Designing an antibody Fv against a Longimicrobium XRE-family regulator

A lone tryptophan, set in a helix leading toward the C-terminal tail, marked the binding site on this target, a transcriptional regulator with an XRE-family HTH domain from Longimicrobium.

Target sequence: MARYDPDPPFGAVLRRLRTDRRFTIEEAAQRGGVTANYLGDVERGQRNPTMKVVARILAGLQVSWTQFAELLDNSPEQKAP

Starting Fv: VH: EVQLQQSGPELVRPGASMKISCKASGYTSTLTFDNWVKQSHGKNLEWIGLIIPSLGGASYNQKFKGKATLTVDKSSSTAYMELLSLTSEDSAVYYCARLVLDKKKKVYYLYWGQGTTLTVSS VL: QAVVTQESALTTSPGETVTLTCRSSTGAVADVDYVNWVQEKPDHLFTGLIGGTSNRMPGVPARFSGSLIGDKAALTITGAQTEDEAIYFCALRYGDQLVFGGGTKLTVL

A model of the two together, with the target as the first chain:
Amino acid sequence: MARYDPDPPFGAVLRRLRTDRRFTIEEAAQRGGVTANYLGDVERGQRNPTMKVVARILAGLQVSWTQFAELLDNSPEQKAP
Amino acid sequence: EVQLQQSGPELVRPGASMKISCKASGYTSTLTFDNWVKQSHGKNLEWIGLIIPSLGGASYNQKFKGKATLTVDKSSSTAYMELLSLTSEDSAVYYCARLVLDKKKKVYYLYWGQGTTLTVSS
Amino acid sequence: QAVVTQESALTTSPGETVTLTCRSSTGAVADVDYVNWVQEKPDHLFTGLIGGTSNRMPGVPARFSGSLIGDKAALTITGAQTEDEAIYFCALRYGDQLVFGGGTKLTVL
Repeated sequence: MARYDPDPPFGAVLRRLRTDRRFTIEEAAQRGGVTANYLGDVERGQRNPTMKVVARILAGLQVSWTQFAELLDNSPEQKAP
Repeated sequence: EVQLQQSGPELVRPGASMKISCKASGYTSTLTFDNWVKQSHGKNLEWIGLIIPSLGGASYNQKFKGKATLTVDKSSSTAYMELLSLTSEDSAVYYCARLVLDKKKKVYYLYWGQGTTLTVSS
Repeated sequence: QAVVTQESALTTSPGETVTLTCRSSTGAVADVDYVNWVQEKPDHLFTGLIGGTSNRMPGVPARFSGSLIGDKAALTITGAQTEDEAIYFCALRYGDQLVFGGGTKLTVL
């Protein structure tokens, strides 16, 4: 299975989707079947999740691949702080 | 000027697997959604799933989970659908259908391949 | 789950205006449903016509227009031509899913 290598602000977009839906890191992690520490690292760009894990996180947030892809495409190219 | 070229018709035996290709050419944006569609008897169209080439993420119609697998080869601009454990119920015409964002108009246009006829016979 | 419904067949004549409709079982069709209209000609030749409810794809003749009318999406052909005889599908987007109508066979006599 090919792994997507995200140069855009992948984690920042996930954080935005989570906070817009008013989930805490703990709630979103539970819904996505990951630990809160893991999700936090992903949001900060310190972990590079597989597409299977991304799919679970998005499902937990009730976000489609389409919504995620559109938000990424609208984000300026920049590195995480 | 977007063009989608699919692989040719296939005649296969029950139980086999087969892979249909869909090569894109012409101007395309970096954000596309590569859909696959089944057309059965008459004019009935069913959505099988999509894959997003820029991310590699795929989403499937529950009816086709375990039947279809979607992949992409970004270097050749080619999408693939593999169909497994074929039965006569899988005989149909299959299309790749690409949603492409027109950033100027901020809308999606749906482009179609020419279709691939699959016949599963014993 | 959503069911998209279209007229099964319509007949028109050259020069007439005809409107095809597209209804959703989930409620009124709106811009957020990202309506696409597609033409199928023999043999299985699919050509996109309209995206985003009302936007003609490049190369599509001006006689084709898309709109929302009441609770439905509509494709209007103003001044139908014999070459417009085809099957027309609408497609709505729900999350990642495309849902197609059953298609309308348009006959131009």

All structures were computed, and every effect on binding was judged from a model's rating of the predicted interface, not measured. The prefixes H: and L: denote the binder's heavy and light chains, each numbered sequentially, while target residues have no prefix. Each candidate was built from and compared with the reference, the best design up to that point.

The first candidate, H:L31->P + L:R93->K + L:D96->E, was predicted to bind far worse. In the reference, H:L31 lay against A69, E70 and D73, L:R93 formed a salt bridge with E70, and L:D96 hydrogen-bonded to T66 and the backbone of W65 and T66. The candidate could not be placed reliably, so the cause remained open.

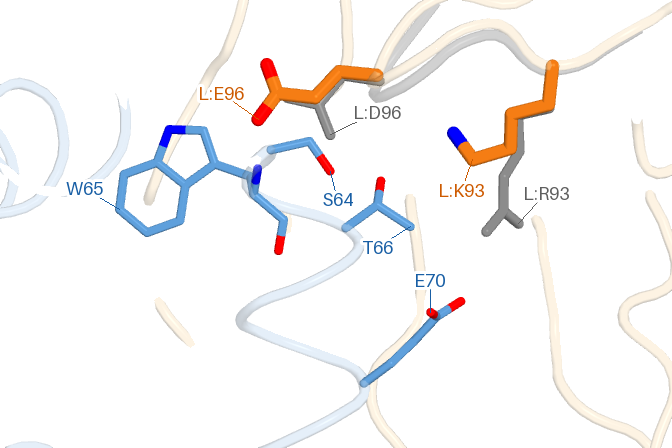
L:D96->E + L:R93->K overlaid on the reference pose near W65, T66 and E70, with old side chains gray, new ones orange and target residues blue. Each close-up shows one of several predicted models, with close polar atoms joined by dashes; the text goes by what most predictions agree on, which may be fewer bonds.

With H:L31->Y + H:Y108->E, the modelled interface deteriorated sharply. The new tyrosine touched L72 in place of E70, and H:I52 and H:L55 lost packing as the pose moved. H:Y108 had hydrogen-bonded to E70, whereas glutamate found no steady partner, perhaps because the two acids repelled each other.

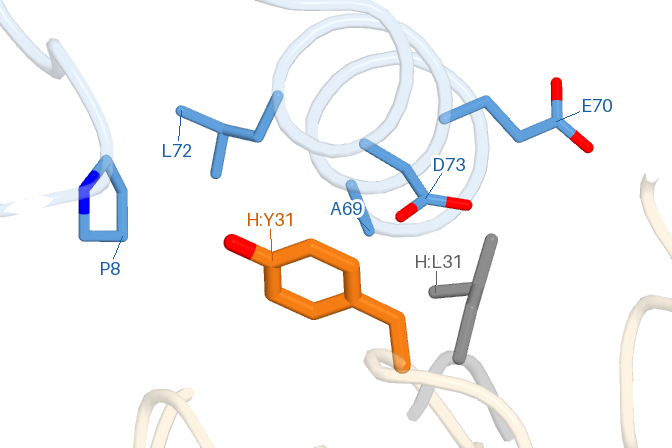
H:L31->Y beside A69, E70, L72 and D73.

H:S54->G + L:R93->G underperformed badly in silico and yielded no trustworthy pose. H:S54 had made no lasting contact, so removing the arginine that paired with E70 was the more obvious suspect, although either glycine might have loosened its loop.

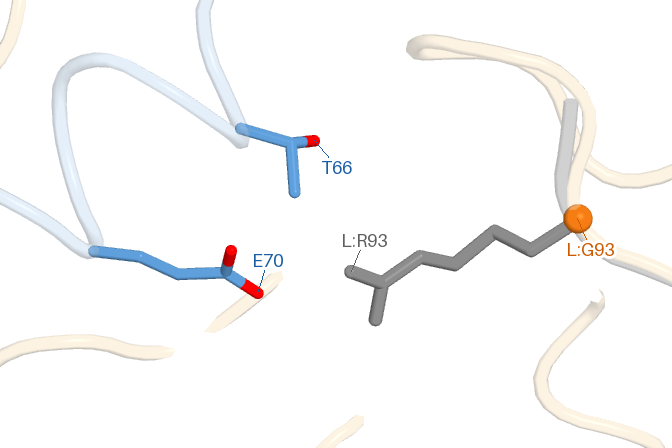
L:R93->G overlaid on the reference pose near T66 and E70.

H:I52->F + H:G57->R was expected to hurt binding greatly. In CDR-H2, H:I52 had rested on W65 and A69, while H:G57 grazed M51 and W65. No dependable pose emerged, but a rigid ring and a long charged side chain may have crowded this nonpolar patch.

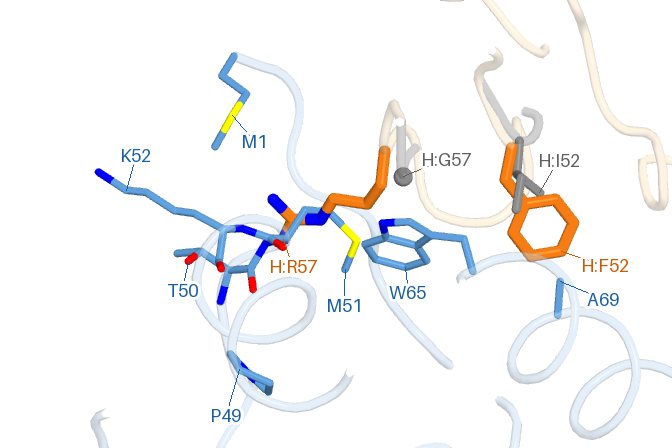
H:I52->F + H:G57->R overlaid on the reference pose near M51, W65 and A69.

H:L31->W + H:I52->N + H:G56->R was predicted to destabilize the complex severely. Of two aliphatic side chains covering A69, one became much bulkier and the other polar, while a charge appeared at a position with no steady contact. The resulting pose was too uncertain to interpret.

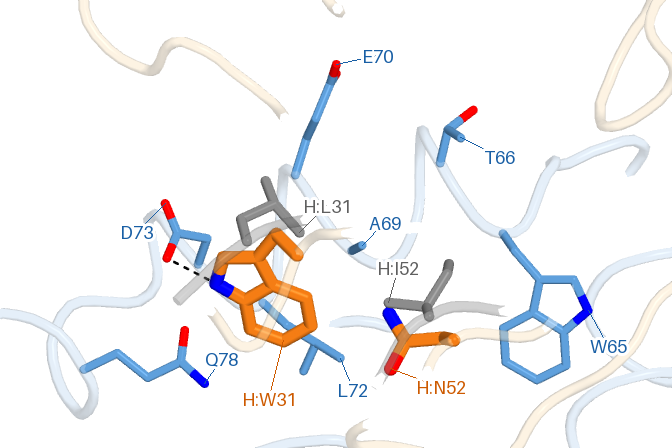
H:L31->W + H:I52->N with W65, A69, E70 and D73.

For H:Y108->H + L:D96->S, predicted binding was far worse. Histidine only brushed E70, losing the tyrosine's hydrogen bond. Serine kept a bond to T66 but lost those to the backbone of W65 and T66. Backbone amides at the start of a helix welcome a carboxylate, which may explain aspartate's fit here.

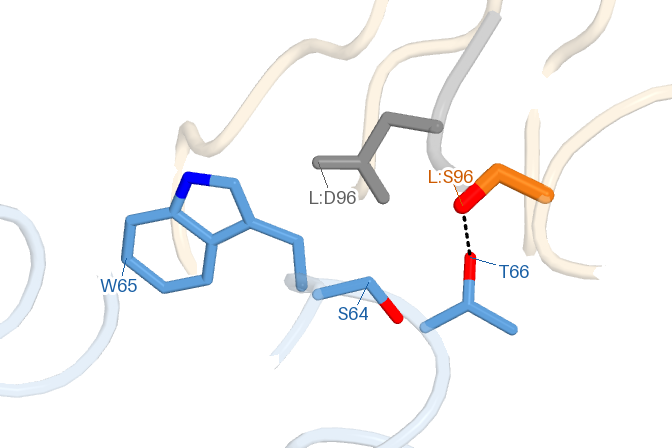
L:D96->S beside S64, W65 and T66.

H:L31->I + H:L55->I underperformed in silico. H:I31 traded E70 for L72 and gained a backbone hydrogen bond to D73, while H:I55 traded A69 and L72 for F10. The H:K103 salt bridge to D73 and the H:Y108 bond to E70 disappeared. Branching closer to the backbone apparently sufficed to reseat the binder.

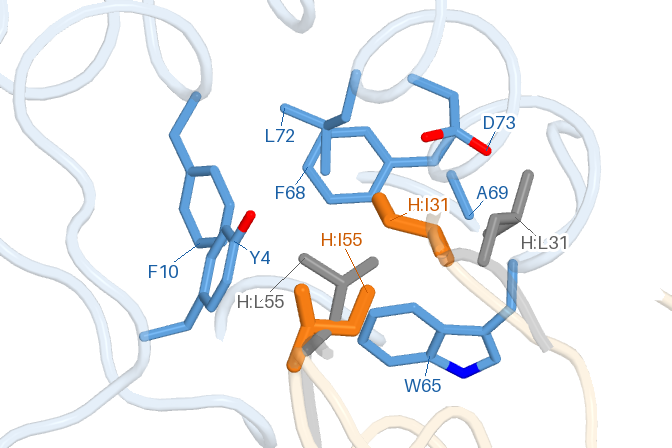
H:L55->I + H:L31->I among F10, W65, F68, A69, L72 and D73.

With H:G57->V + L:N55->Y, the modelled interface improved, and this candidate became the reference. Valine settled against W65, which glycine had only skimmed, although H:L55 slipped off L72. Since neither residue at L:55 made steady contact at this stage, better cover of the tryptophan was the likelier explanation.

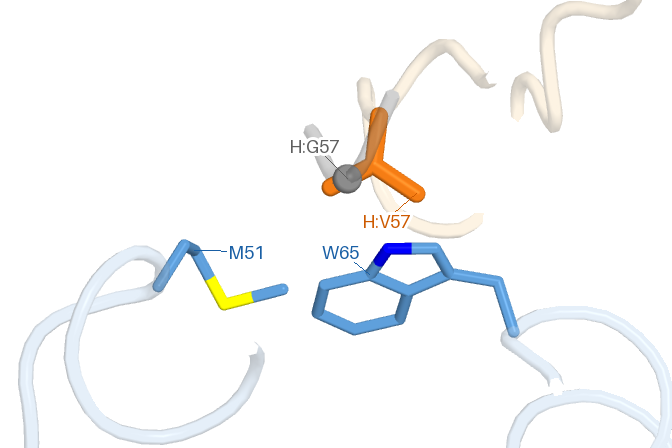
H:G57->V beside M51 and W65.

H:L50->E + H:Y108->L + L:D96->E was predicted to bind much worse. It put an acid where H:L50 had grazed T66, removed the tyrosine that bonded to E70, and lengthened the carboxylate side chain at the helix start. Without a credible pose, the contacts could not show which mattered most.

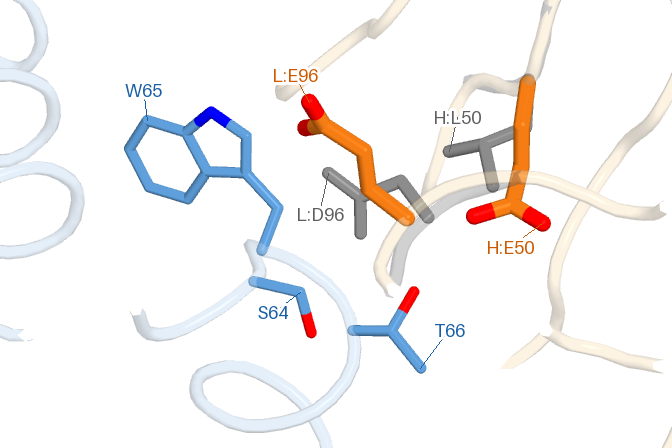
L:D96->E + H:L50->E overlaid on the reference pose near S64, W65 and T66.

H:L99->R + H:L101->R was predicted to stabilize the complex, and both mutations were carried forward. These CDR-H3 leucines had made little or no contact. Now H:R99 formed salt bridges with E70 and E77, and H:R101 lay against S75. Matching this acidic stretch seemingly outweighed losing the links from H:K103 to D73 and from the H:Y108 hydroxyl to E70.

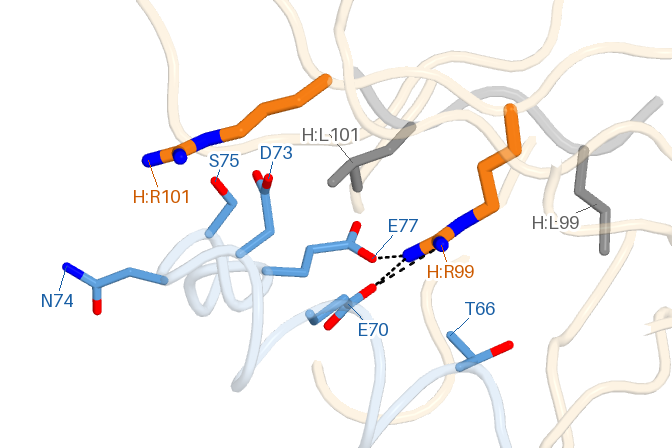
H:L99->R + H:L101->R with E70, D73, S75 and E77.

H:T32->S + L:D31->T left predicted binding about the same and was not kept. Neither residue at H:32 engaged the target steadily. L:T31 gave up the aspartate's contact with A80, while H:L55 picked up F10.

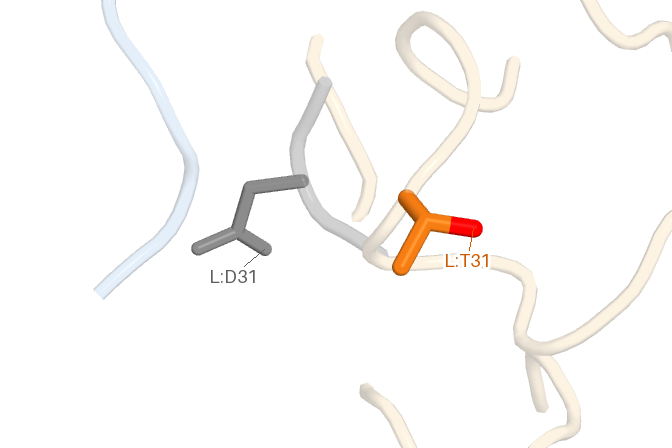
L:D31->T, with the old binder overlaid on the new pose.

H:L55->Q + H:V57->D + L:D31->T underperformed by a wide margin in silico, leaving no reliable pose. H:L55 had covered W65, F68 and A69, and H:V57 had covered M51 and W65. Because the light-chain mutation had just been tolerated, the likely problem was polar or charged groups facing this hydrophobic surface.

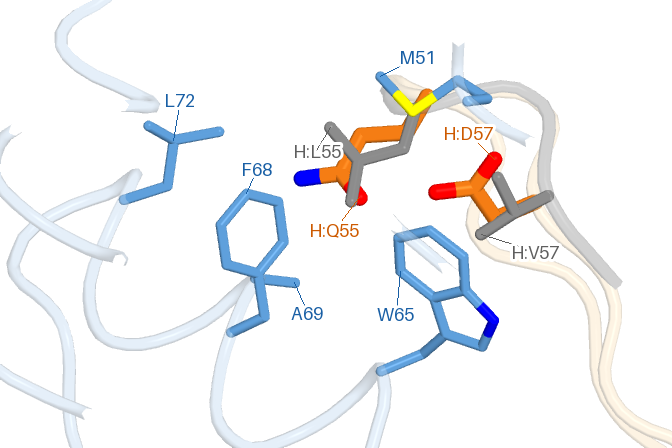
H:L55->Q + H:V57->D overlaid on the reference pose near M51, W65, F68 and A69.

H:S59->N + H:R101->T was expected to hurt binding. Position H:59 had no steady contact before or after, but threonine lost the arginine's hold on S75, and H:F33 left E70. H:K103 and H:Y108 regained their earlier polar links, which evidently did not compensate.

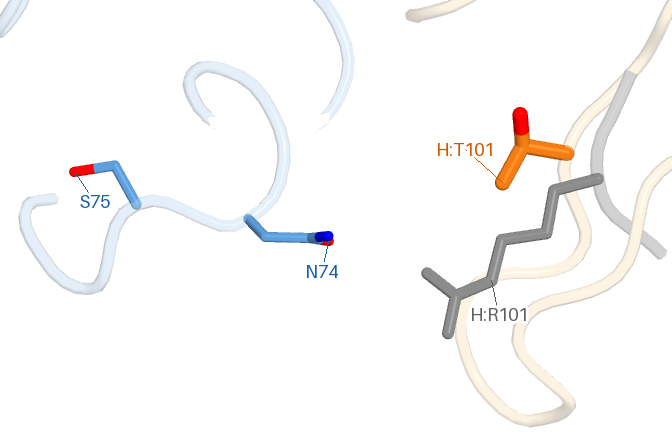
H:R101->T beside N74 and S75.

After H:I52->L + L:Y55->G, the modelled interface deteriorated. Leucine retained W65 but lost A69, as did H:L55, and L:D96 lost its packing against S64 and W65. Glycine also removed a contact with A80 that L:Y55 had by then acquired, so either mutation could have been responsible.

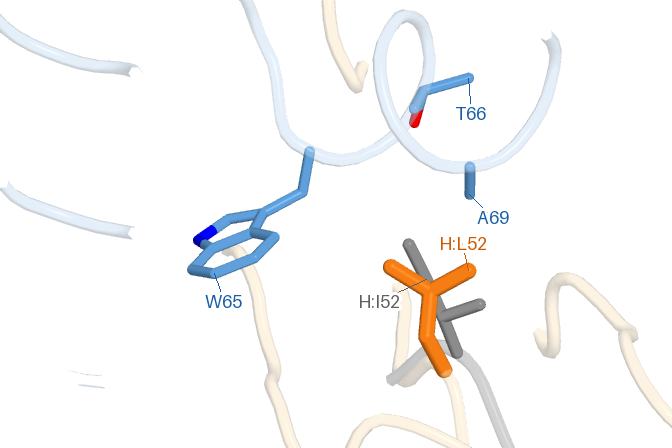
H:I52->L beside W65, T66 and A69.

H:T32->S + L:D31->T + L:V32->S outperformed the reference in silico and replaced it. The first two mutations had been neutral as a pair, which pointed to L:V32->S in this background. Yet serine, like valine, merely grazed K79, and L:T31 touched A80 as aspartate had. The benefit was probably indirect: H:R101 gained a hydrogen bond to the P76 backbone, the H:Y108 backbone bonded to E77, and L:Y34 met K79, although L:R93 released E70.

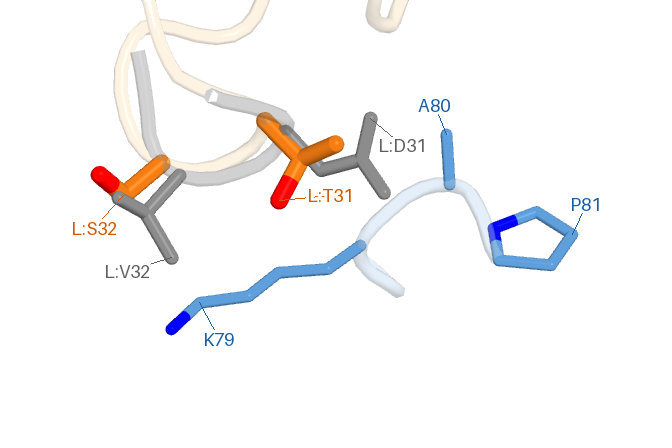
L:D31->T + L:V32->S beside K79, A80 and P81.

H:T30->I + H:Y108->K was predicted to bind worse. Isoleucine could not keep the threonine's hydrogen bond to D73. H:Y108 had spanned E70, S75 and E77, whereas lysine held none of them, and neighboring links to P76, E77 and Q78 also vanished. Positive charge alone seemed a poor substitute for the tyrosine.

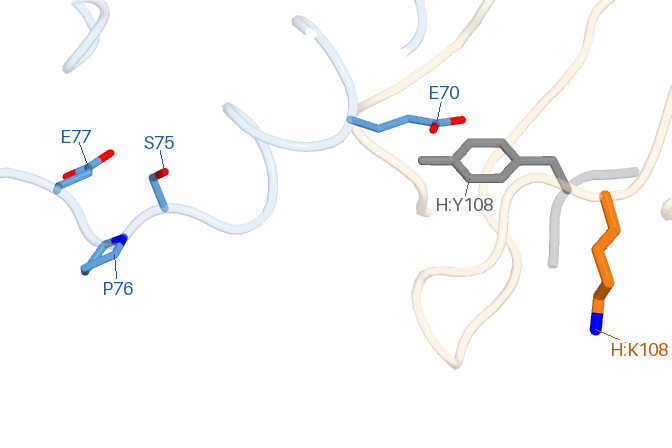
H:Y108->K with E70, S75, P76 and E77.

H:Y108->W + L:D96->L was predicted to destabilize the complex greatly. Tryptophan made only glancing contacts, and leucine, unable to reproduce the aspartate's hydrogen bonds at W65 and T66, ended up against A69 and E70, which H:L31 no longer touched. Losing two anchors at once probably let the binder slide.

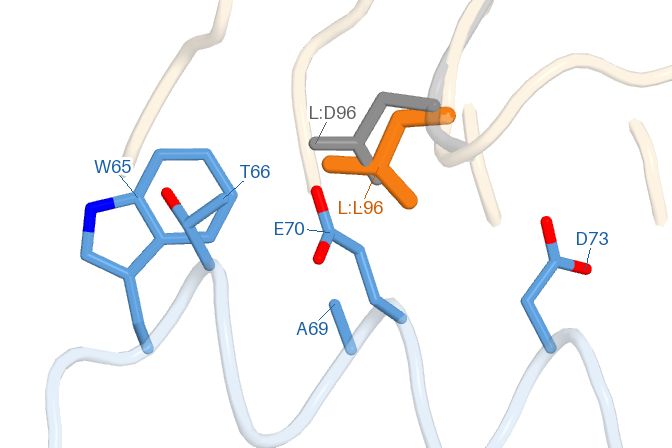
L:D96->L near W65, T66, A69 and E70, with the old binder overlaid on the new pose.

With H:F33->H + L:S32->E, the modelled interface deteriorated steeply. Phenylalanine had spanned T66, A69 and E70, but the smaller, more polar histidine kept only T66, and nearby H:T30 and H:L31 lost contacts too. Glutamate formed no lasting pair with K79. Disturbed CDR-H1 packing was a plausible cause, though it was not isolated.

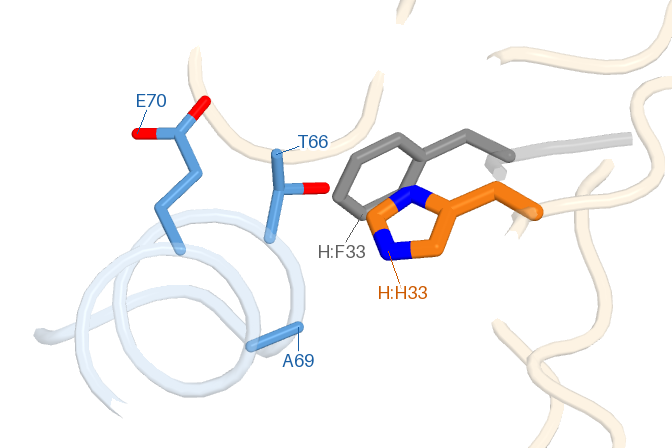
H:F33->H beside T66, A69 and E70.

The best design overall carried H:T32->S + H:G57->V + H:L99->R + H:L101->R + L:D31->T + L:V32->S + L:N55->Y. It was predicted to bind far better than the starting Fv, with a confidently modelled interface.

Final Fv: VH: EVQLQQSGPELVRPGASMKISCKASGYTSTLSFDNWVKQSHGKNLEWIGLIIPSLGVASYNQKFKGKATLTVDKSSSTAYMELLSLTSEDSAVYYCARRVRDKKKKVYYLYWGQGTTLTVSS VL: QAVVTQESALTTSPGETVTLTCRSSTGAVATSDYVNWVQEKPDHLFTGLIGGTSYRMPGVPARFSGSLIGDKAALTITGAQTEDEAIYFCALRYGDQLVFGGGTKLTVL

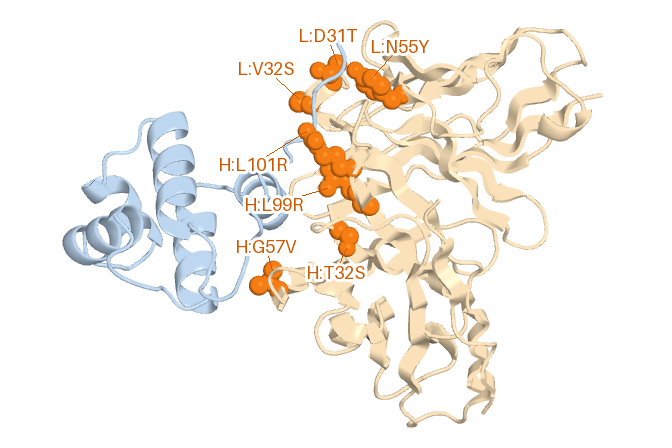
The whole final complex, with the target pale blue, the binder pale orange and side chains that differ from the start as orange spheres.

Over M51, W65, F68 and A69, the predictions favored closely fitting nonpolar side chains: H:L31, H:F33, H:I52, H:L55 and H:V57. At the helix start they favored the short carboxylate of L:D96. Along the acidic stretch from E70 to E77, they favored arginines at H:99, H:101 and L:93, a hydroxyl at H:30, and tyrosine at H:108 for both packing and hydrogen bonding. Near the tail, they preferred a small, polar serine at L:32.

The predictions argued against polar or charged groups over the W65 patch, larger or differently branched residues at H:31, H:52 and H:55, and replacing L:D96 or H:Y108. Because mutations always came in groups, these preferences were inferred from recurring patterns rather than established one position at a time.